# Reading an antibody interface on a response regulator domain

The target is a response regulatory domain-containing protein from Oxalobacteraceae, possibly just one domain of it: MAESTQILLVEPEPMLRRTVAMTARSLGLSQVHEAASIEAARRMLRARAFHGAVIAVDCVGRGGERRYDLSLVDELRAGGAANGTIPIAIMAEQATAELLHELRDRRISRVILKPFRAKVLLETIEQFGAAGKPRPGLPQRPA

The starting binder is an antibody Fv: VH: QVQLVQSGAEVKKPGASVKVSCKAFGYNFLHSAIHWVRQAPGQGLEWVGWIFGGSGTTNYAQKFQGRVTMTRDTSISTAYMELSRLRSDDTAVYYCARTSPSTSVMSIWGQGTMVTVSS VL: DIQMTQSPSSVSASVGDRVTIACRASESISSKLNWYQQRPGKAPQLLIYAASTLQSGVPSRFSGSGSGTDFTLTINSLQPEDFATYYCQQQYSYTRTFGGGTKLEIK

Predicted complex (target, then binder):
């Protein structure tokens, strides 16, 4: 039996989180650890090693405006703990110029647009298990 | 060259607060963490916490949770550590250190800031 | 927090000697162990990261080994500038911890 790929999924929205997790599990090649919040994700990252992470970054700013929260990505990379070099895919509603600028030098393997395509997600997860190497932080294609 | 320059020595009374600065030169402040490490006279190194330059995300050692606040000002590439409710056993040299982007290891250190807490 | 225990707390040695310093973690930290040198009155300097990788500019007389819980720093053929205090530090947890230090003194 092939050893399961350990994936962290961070998505606050419950239906999307469940759908992403179900899709990721569909080939039986990965174990998906779901976090509904950044705080839950931090606890999970402290507790075990992962092969990769899928992190939703859309959030609402203080004035109600749409923003991107990259704090978990930054904590993973800058902290340099056990999970500090794992490949990361970002989920976002849009690949705006602002987001792409923010992702420079953050070593993001892929940007997955919402609503996601199952094939894109599964290819991303396969690469987490096979190589474990980050890719340049440019969008591969919309989900 | 990459370097960190810290603010000067401070003398404080118990119960006060101190804010130490660490100005970064020669690298992209937005893409590295600054760690804070202290050393009481004649004692070993003690990790206080870190702040990421880009987002301002912080992590603190449990011992300092609730007393330490780390901030930064990206426009002048400067990190700050503020320690409140000072006690005499907070007397120490406080170092800042930046991580290497590839390894996230504390590779470049500031000169240290002596903080003395005495009645 | 992951406790790091260094031994010995001090050691006396002569120029040219070989010195070995041990570091033990309270739980497995894989190879996420760094070594620092601190000369009197100076900031610490990184020597070794990832248990065994020498930082750029560090002389080859320094070497590190180990994984899991037991780690060793070795200094072959001590030089006068090597008389300092040495610290191990784990980088497995977000909450870093240092060992208590080993002071290397001239005999």
């Amino acid at each position: 039996m092939a050893e399961s790929t350990q994936i962290l999924l961070v998505e606050p929205e419950p239906m999307l989180r469940r759908t992403v997790a179900m899709t990721a599990r569909s080939l039986g090649l990965s174990q998906v650890h779901e976090a509904a919040s950044i705080e839950a994700a931090r606890r999970m990252l402290r507790a075990r090693a992962f092969h990769g992470a899928v992190i939703a970054v859309d959030c609402v700013g203080r004035g109600g405006e749409r923003r991107y929260d990259l704090s978990l990505v930054d904590e993973l990379r800058a902290g340099g703990a056990a999970n500090g070099t794992i490949p990361i895919a970002i989920m976002a509603e849009q690949a705006t110029a602002e987001l792409l600028h923010e992702l420079r030098d953050r070593r993001i393997s892929r940007v997955i647009l919402k609503p996601f395509r199952a094939k894109v997600l599964l290819e991303t997860i396969e690469q987490f298990g096979a190589a474990g190497k980050p890719r340049p932080g440019l969008p591969q294609r919309p989900a | 060259q990459v370097q960190l320059v810290q603010s000067g020595a401070e003398v404080k009374k118990p119960g006060a607060s101190v804010k130490v600065s660490c100005k970064a030169f020669g690298y992209n402040f937005l893409h590295s963490a600054i760690h804070w490490v202290r050393q009481a006279p004649g004692q070993g190194l003690e990790w206080v916490g870190w702040i990421f330059g880009g987002s301002g995300t912080t992590n603190y050692a449990q011992k300092f949770q609730g007393r330490v606040t780390m901030t930064r000002d990206t426009s002048i590439s400067t990190a700050y550590m503020e320690l409140s409710r000072l006690r005499s056993d907070d007397t120490a040299v406080y170092y800042c250190a930046r991580t290497s982007p590839s390894t996230s290891v504390m590779s470049i250190w500031g000169q240290g800031t002596m903080v003395t807490v005495s009645s | 927090d992951i406790q790091m225990t260094q031994s010995p707390s001090s050691v006396s040695a002569s120029v040219g000697d070989r010195v070995t310093i041990a570091c033990r973690a309270s739980e497995s930290i894989s190879s996420k162990l760094n070594w620092y040198q601190q000369r009197p009155g100076k900031a610490p300097q990184l020597l070794i990261y990832a248990a065994s990788t020498l930082q750029s500019g560090v002389p080859s007389r320094f070497s590190g080994s180990g994984s899991g819980t037991d780690f060793t720093l070795t200094i072959n053929s001590l030089q006068p500038e090597d008389f300092a205090t040495y610290y191990c530090q784990q980088q497995y947890s977000y909450t870093r911890t240092f060992g208590g230090g080993t002071k290397l003194e001239i005999k």

The site is mostly helical. At its centre, the target's acidic Asp74 and Glu75 lead past Arg77 into a run of small residues, Ala78 to Ala82, where the backbone is easy to reach. Leu45 and Arg46 form one flank, and a loop carrying Asp105, Arg106 and Arg107 forms another.

Binder residues are marked HC for heavy chain or LC for light chain, and unmarked residues belong to the target. Numbering is sequential along each chain and follows no antibody scheme. Each step makes one or more swaps in the parent, the best design so far. All structures and outcomes here come from computation, not from measurement.

## The aromatic residues of CDR-H2

Q: Step 1 is HC Phe52Arg. What happens when a ring gives way to a positive charge?

A: The modelled interaction gets weaker. In the parent, HC Phe52 rests against Asp74 and Ala78. Arginine might seem a natural partner for the aspartate, but the variant cannot be placed reliably, so its contacts are unknown. A flat, fairly rigid ring probably covers this helix surface better than a flexible, charged chain. The phenylalanine stays.

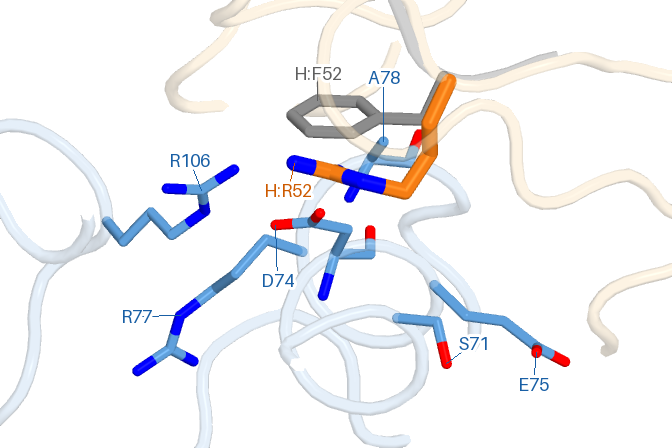
HC Phe52Arg laid onto the parent's pose, with the old side chain in gray, the new one in orange, and target residues including Asp74, Glu75 and Ala78 in blue. Only one of the repeated predictions is pictured each time, with dashes for its possible hydrogen bonds; the text counts only contacts that most of the models share.

Q: How does HC Trp50Arg fare in step 2?

A: It weakens the modelled interaction and is dropped. HC Trp50 lies across Glu75, Ala78 and Gly79, while the arginine variant has no trustworthy pose. Alanine and glycine let a broad ring come close to the helix, and a possible charge pair with Glu75 seems a poor substitute for that fit.

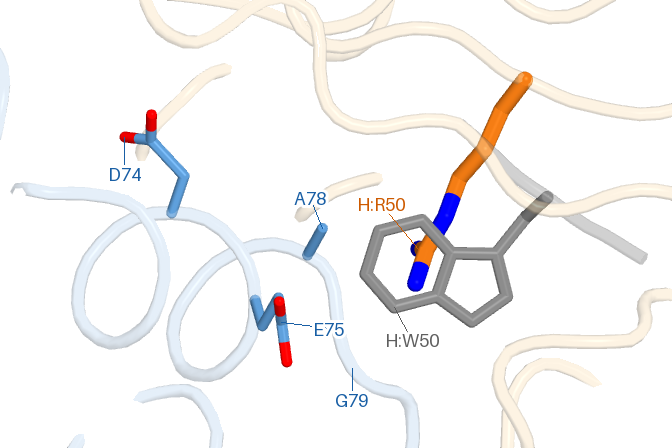
HC Trp50Arg beside the target's Asp74, Glu75, Ala78 and Gly79.

## Along the central helix and its flank

Q: Step 3 combines HC Thr57Asp in CDR-H2 with LC Tyr94Ile in CDR-L3. What does the pair do?

A: The modelled interaction comes out weaker, so neither swap is kept. HC Thr57 only grazes Ser71 and Glu75, whereas LC Tyr94 sits against Leu45, Arg46, Glu75 and Ala81. One swap brings an acid near an acid, and the other shortens a well-packed side chain. With no dependable structure for the variant, either could be responsible.

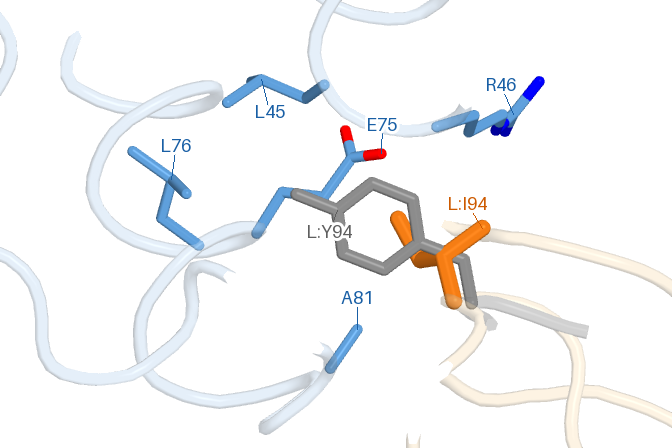
LC Tyr94Ile laid onto the parent's pose, near the target's Leu45, Arg46, Glu75 and Ala81.

Q: What if HC Thr57Asp is paired with HC Ala33His in CDR-H1, as in step 4?

A: This also gives a weaker modelled interaction, and the parent stands. HC Ala33 meets Ala78, one small side chain against another, so histidine may be too bulky. The variant's pose is uncertain, however, and this step cannot separate crowding from the effect of the new charge.

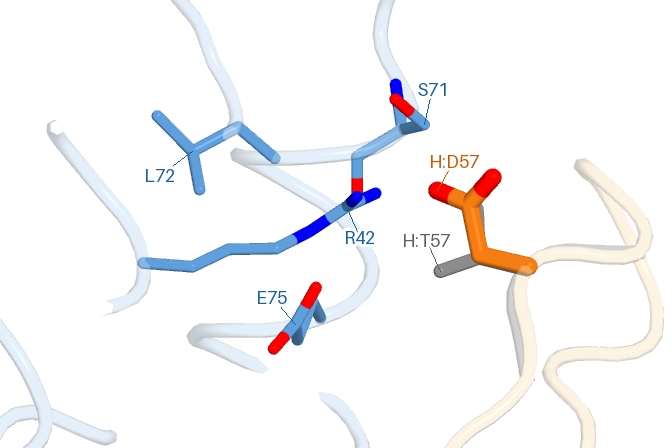
HC Thr57Asp laid onto the parent's pose, with the target's Arg42, Ser71, Leu72 and Glu75.

Q: Step 5 joins HC Thr57Asp to HC Ser104Ala in CDR-H3. Which way does it go?

A: Toward a weaker modelled interaction, and both swaps are discarded. HC Ser104 hydrogen-bonds to the backbone of Arg77, using a hydroxyl that alanine lacks. No reliable pose emerges, and the cost of losing that bond cannot be judged with the aspartate also present.

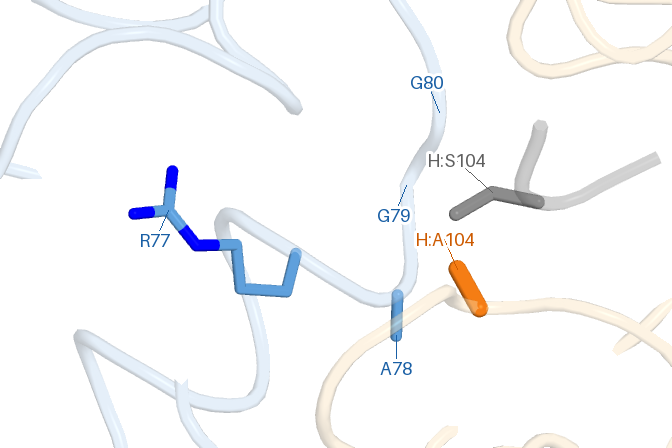
HC Ser104Ala next to the target's Arg77, Ala78, Gly79 and Gly80.

Q: What does HC Ala33His do alone, in step 6?

A: By itself it makes the modelled interaction weaker, so alanine remains. Where the histidine would settle is unclear. The parent's close approach to Ala78 suggests a space that holds a methyl group but not a polar ring.

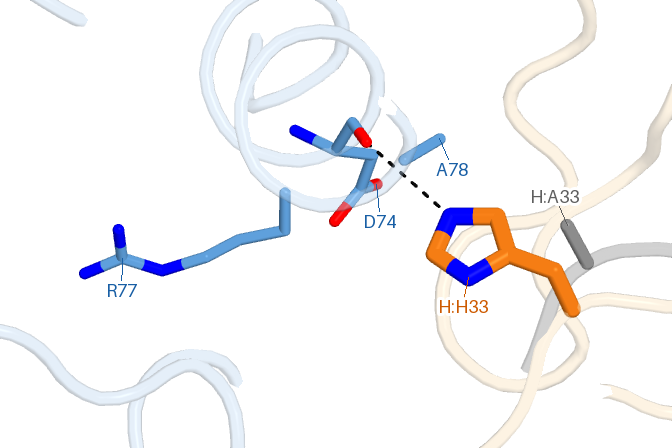
HC Ala33His with the target's Asp74, Arg77 and Ala78.

Q: Step 7 is LC Tyr94Arg. How does it compare with the parent?

A: Its modelled interaction is weaker, and the swap is set aside. The tyrosine packs against Leu45, Arg46, Glu75 and Ala81, but the arginine's contacts cannot be established. It could attract Glu75, yet would also bring positive charge near Arg46. Both arginine and the isoleucine of step 3 lack the ring, which may be what this mixed surface prefers.

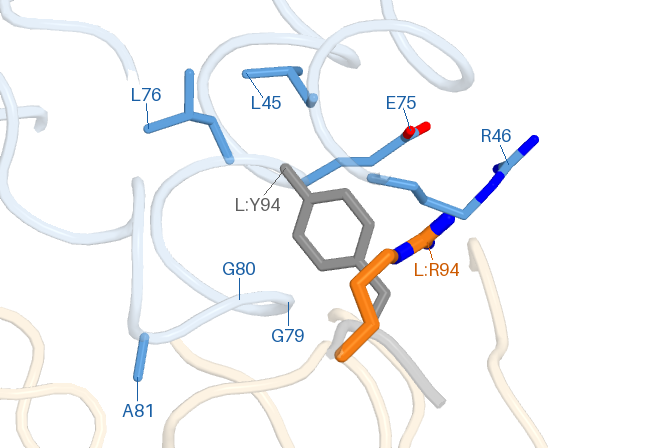
LC Tyr94Arg among target residues including Leu45, Arg46, Glu75 and Ala81.

Q: And HC Thr57Asp on its own, in step 8?

A: The modelled interaction weakens, and threonine is retained. Its contact with Ser71 and Glu75 is only glancing, so there is little packing to lose. Although the variant has no settled pose, repulsion from Glu75 is a plausible cause. This swap could account for the direction of steps 3 to 5, which leaves the separate effects of LC Tyr94Ile and HC Ser104Ala unknown.

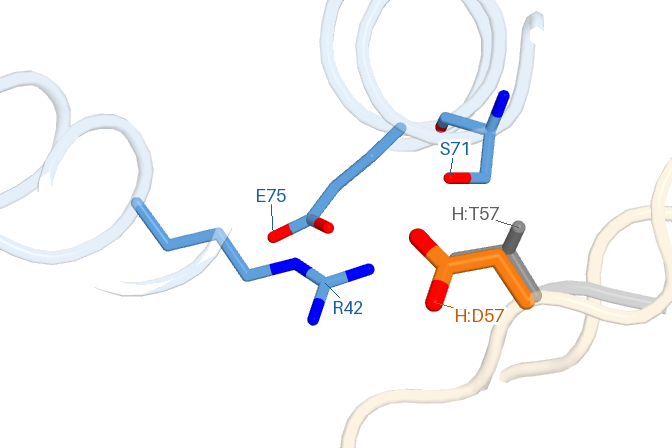
HC Thr57Asp laid onto the parent's pose, beside the target's Arg42, Ser71 and Glu75.

Q: What comes of step 9, HC Ser55Gly in CDR-H2?

A: The result is a weaker modelled interaction, leaving the parent unchanged. HC Ser55 touches Asp74 and hydrogen-bonds to it. Glycine removes the hydroxyl and makes the loop more flexible. Either could matter, and the variant's placement is too doubtful to say which.

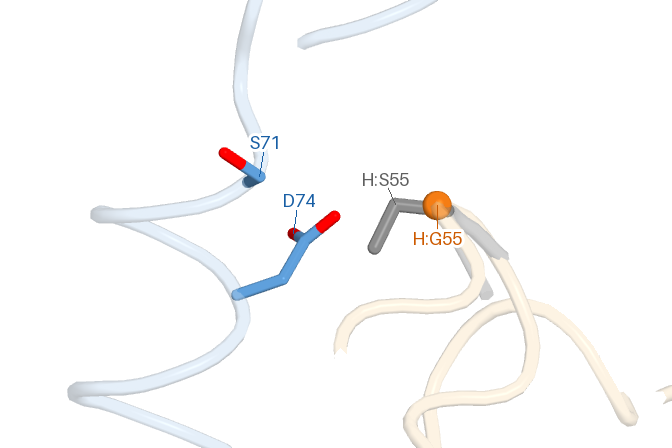
HC Ser55Gly laid onto the parent's pose, near the target's Ser71 and Asp74.

## CDR-L3 and the exposed backbone

Q: Step 10 puts LC Gln91His together with LC Tyr94Arg. What is the effect?

A: Together they weaken the modelled interaction, and neither goes forward. In the parent, LC Gln91 lies against Gly80 and hydrogen-bonds to its backbone, while LC Tyr94 covers the Leu45 flank. The variant yields no credible pose. Since LC Tyr94Arg is unfavorable alone, this says little about the histidine.

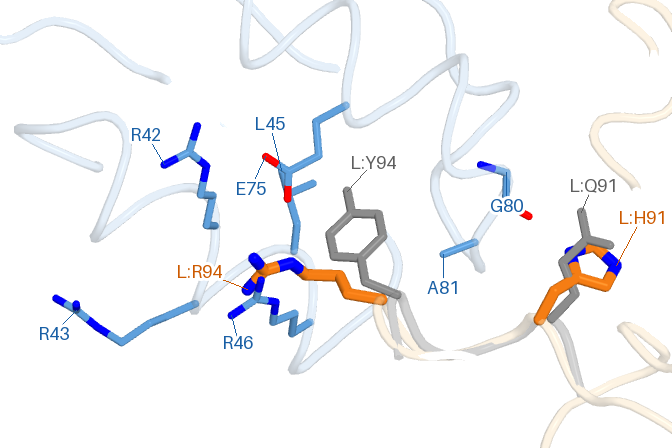
LC Gln91His and LC Tyr94Arg laid onto the parent's pose, with target residues including Leu45, Arg46, Glu75 and Gly80.

Q: Step 11 is LC Gln91Asn. What does shortening the side chain by one carbon do?

A: The modelled interaction gets much stronger, and this variant becomes the parent. The glutamine's contacts with Gly80 give way to a hydrogen bond between the backbones of LC Asn91 and Ala82, and the binder shifts on the target.

The shift reaches the heavy chain. HC Phe52 now packs against Glu75, HC Ser55 hydrogen-bonds to Glu75, and HC Thr57 hydrogen-bonds to Arg42. In exchange, HC His31 loses its bond and packing with Asp105, and HC Trp50 comes off Glu75. Because the new bond to Ala82 uses only backbone atoms, the shorter side chain probably helps indirectly, by letting the Fv seat differently.

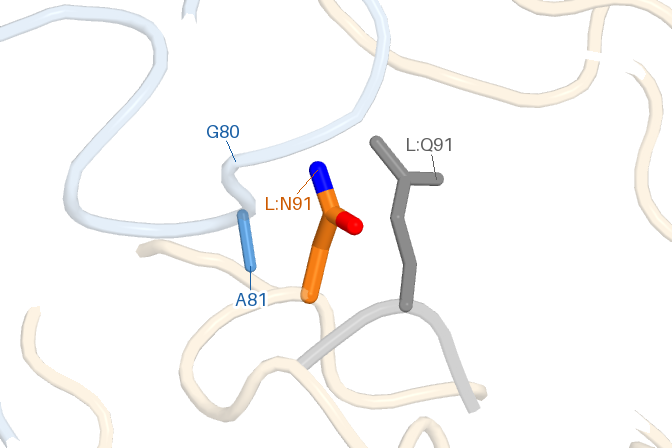
LC Gln91Asn beside the target's Gly80 and Ala81.

Q: How does step 12, LC Tyr92Asn at the neighbouring position, turn out?

A: It leaves the modelled interaction weaker than the new parent's, so tyrosine stays. The backbone bond to Ala82 survives, but the ring's packing against Ala49 and Ala82 is gone. A new hydrogen bond from the backbone of HC Ser102 to Arg107 apparently does not make up for it. The ring's likely value is in covering those small nonpolar side chains.

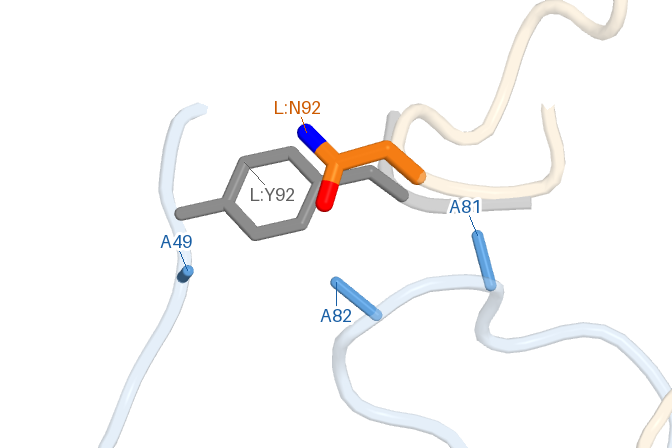
LC Tyr92Asn with the target's Ala49, Ala81 and Ala82.

## CDR-H1, CDR-H3 and the charged loop

Q: Step 13 makes the swap HC His31Arg in CDR-H1. What follows?

A: A stronger modelled interaction, and the swap joins the parent. In the shifted pose, HC His31 merely brushes Asp74, Ala78 and Arg106. Arginine forms salt bridges with Asp74 and Asp105 and packs against Asp74 and Arg106. Reaching both acids seems to outweigh sitting close to the like charge of Arg106. Elsewhere, HC Ser104 loses its bond to the backbone of Arg77 and gains one to that of Ala81.

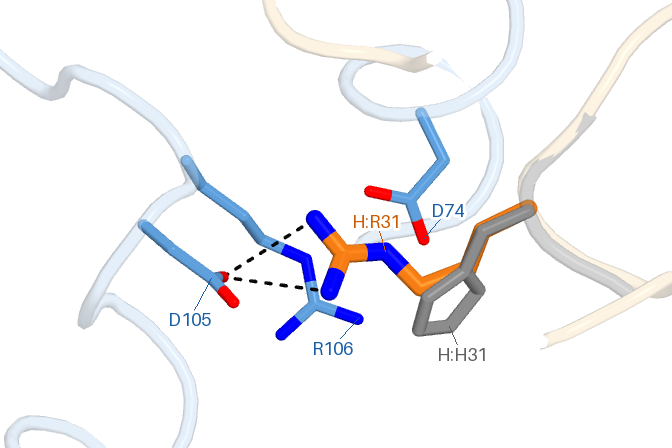
HC His31Arg with the target's Asp74, Asp105 and Arg106.

Q: What do HC Pro101Thr and HC Ser104Gly, both in CDR-H3, do in step 14?

A: They strengthen the modelled interaction, and both are carried forward. HC Pro101 only skims Arg77, Ala78 and Arg107, whereas threonine packs against Asp74 and Arg77 and hydrogen-bonds to Arg107 through its own backbone. HC Gly104 gives up the serine's bonds to the backbones of Ala78 and Ala81, leaving faint contact with Arg77 and Ala78. Packing is also lost between HC Ala33 and Ala78, and between LC Lys32 and Ala82.

Removing a proline and adding a glycine both free the backbone, which may let the loop fit the helix better. Neither swap is tested alone, so the credit belongs to the pair.

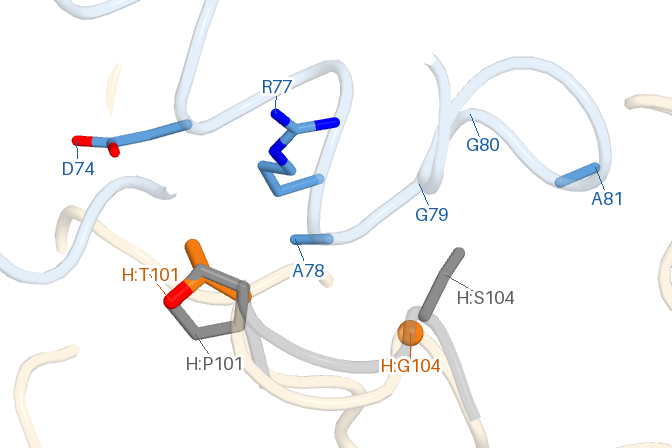
HC Pro101Thr and HC Ser104Gly near target residues including Asp74, Arg77, Ala78 and Ala81.

## The whole interface

The best design carries LC Gln91Asn, HC His31Arg, HC Pro101Thr and HC Ser104Gly. Its modelled interaction is much stronger than the starting binder's, and its interface is predicted with confidence.

Its sequence is: VH: QVQLVQSGAEVKKPGASVKVSCKAFGYNFLRSAIHWVRQAPGQGLEWVGWIFGGSGTTNYAQKFQGRVTMTRDTSISTAYMELSRLRSDDTAVYYCARTSTSTGVMSIWGQGTMVTVSS VL: DIQMTQSPSSVSASVGDRVTIACRASESISSKLNWYQQRPGKAPQLLIYAASTLQSGVPSRFSGSGSGTDFTLTINSLQPEDFATYYCQQNYSYTRTFGGGTKLEIK

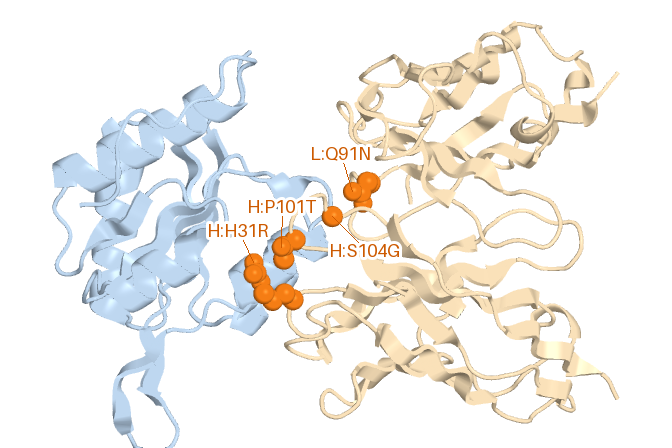
The final complex, with the target in pale blue, the binder in pale orange, and side chains that differ from the start as orange spheres.

On this target, the predictions favor aromatic rings over the helical surface: HC Trp50 on Gly79, HC Phe52 on Asp74, Glu75 and Ala78, LC Tyr92 on Ala82, and LC Tyr94 on Leu45, Arg46 and Gly80. They also favor hydrogen bonds to the exposed backbone, which HC Thr99 makes at Ala78, LC Arg96 at Gly79, and the backbones of LC Asn91 and LC Tyr92 at Ala82. At LC position 91, the shorter amide is strongly preferred to glutamine.

Around that core, small neutral polar side chains meet the target's charges: HC Ser55 with Glu75, HC Thr57 with Arg42, and HC Asn59 with Arg46. A long positive side chain suits HC position 31, where it reaches Asp74 and Asp105, and CDR-H3 does better with HC Thr101 and HC Gly104 together.

The predictions argue against trading the contact rings for arginine or a small amide, placing an acid at HC position 57, putting a bulky histidine at HC position 33, or stripping the side chain from HC Ser55. A nearby acid is not reason enough to add arginine: here it is favored where it replaces a loosely engaged residue, and disfavored where it displaces a packed ring.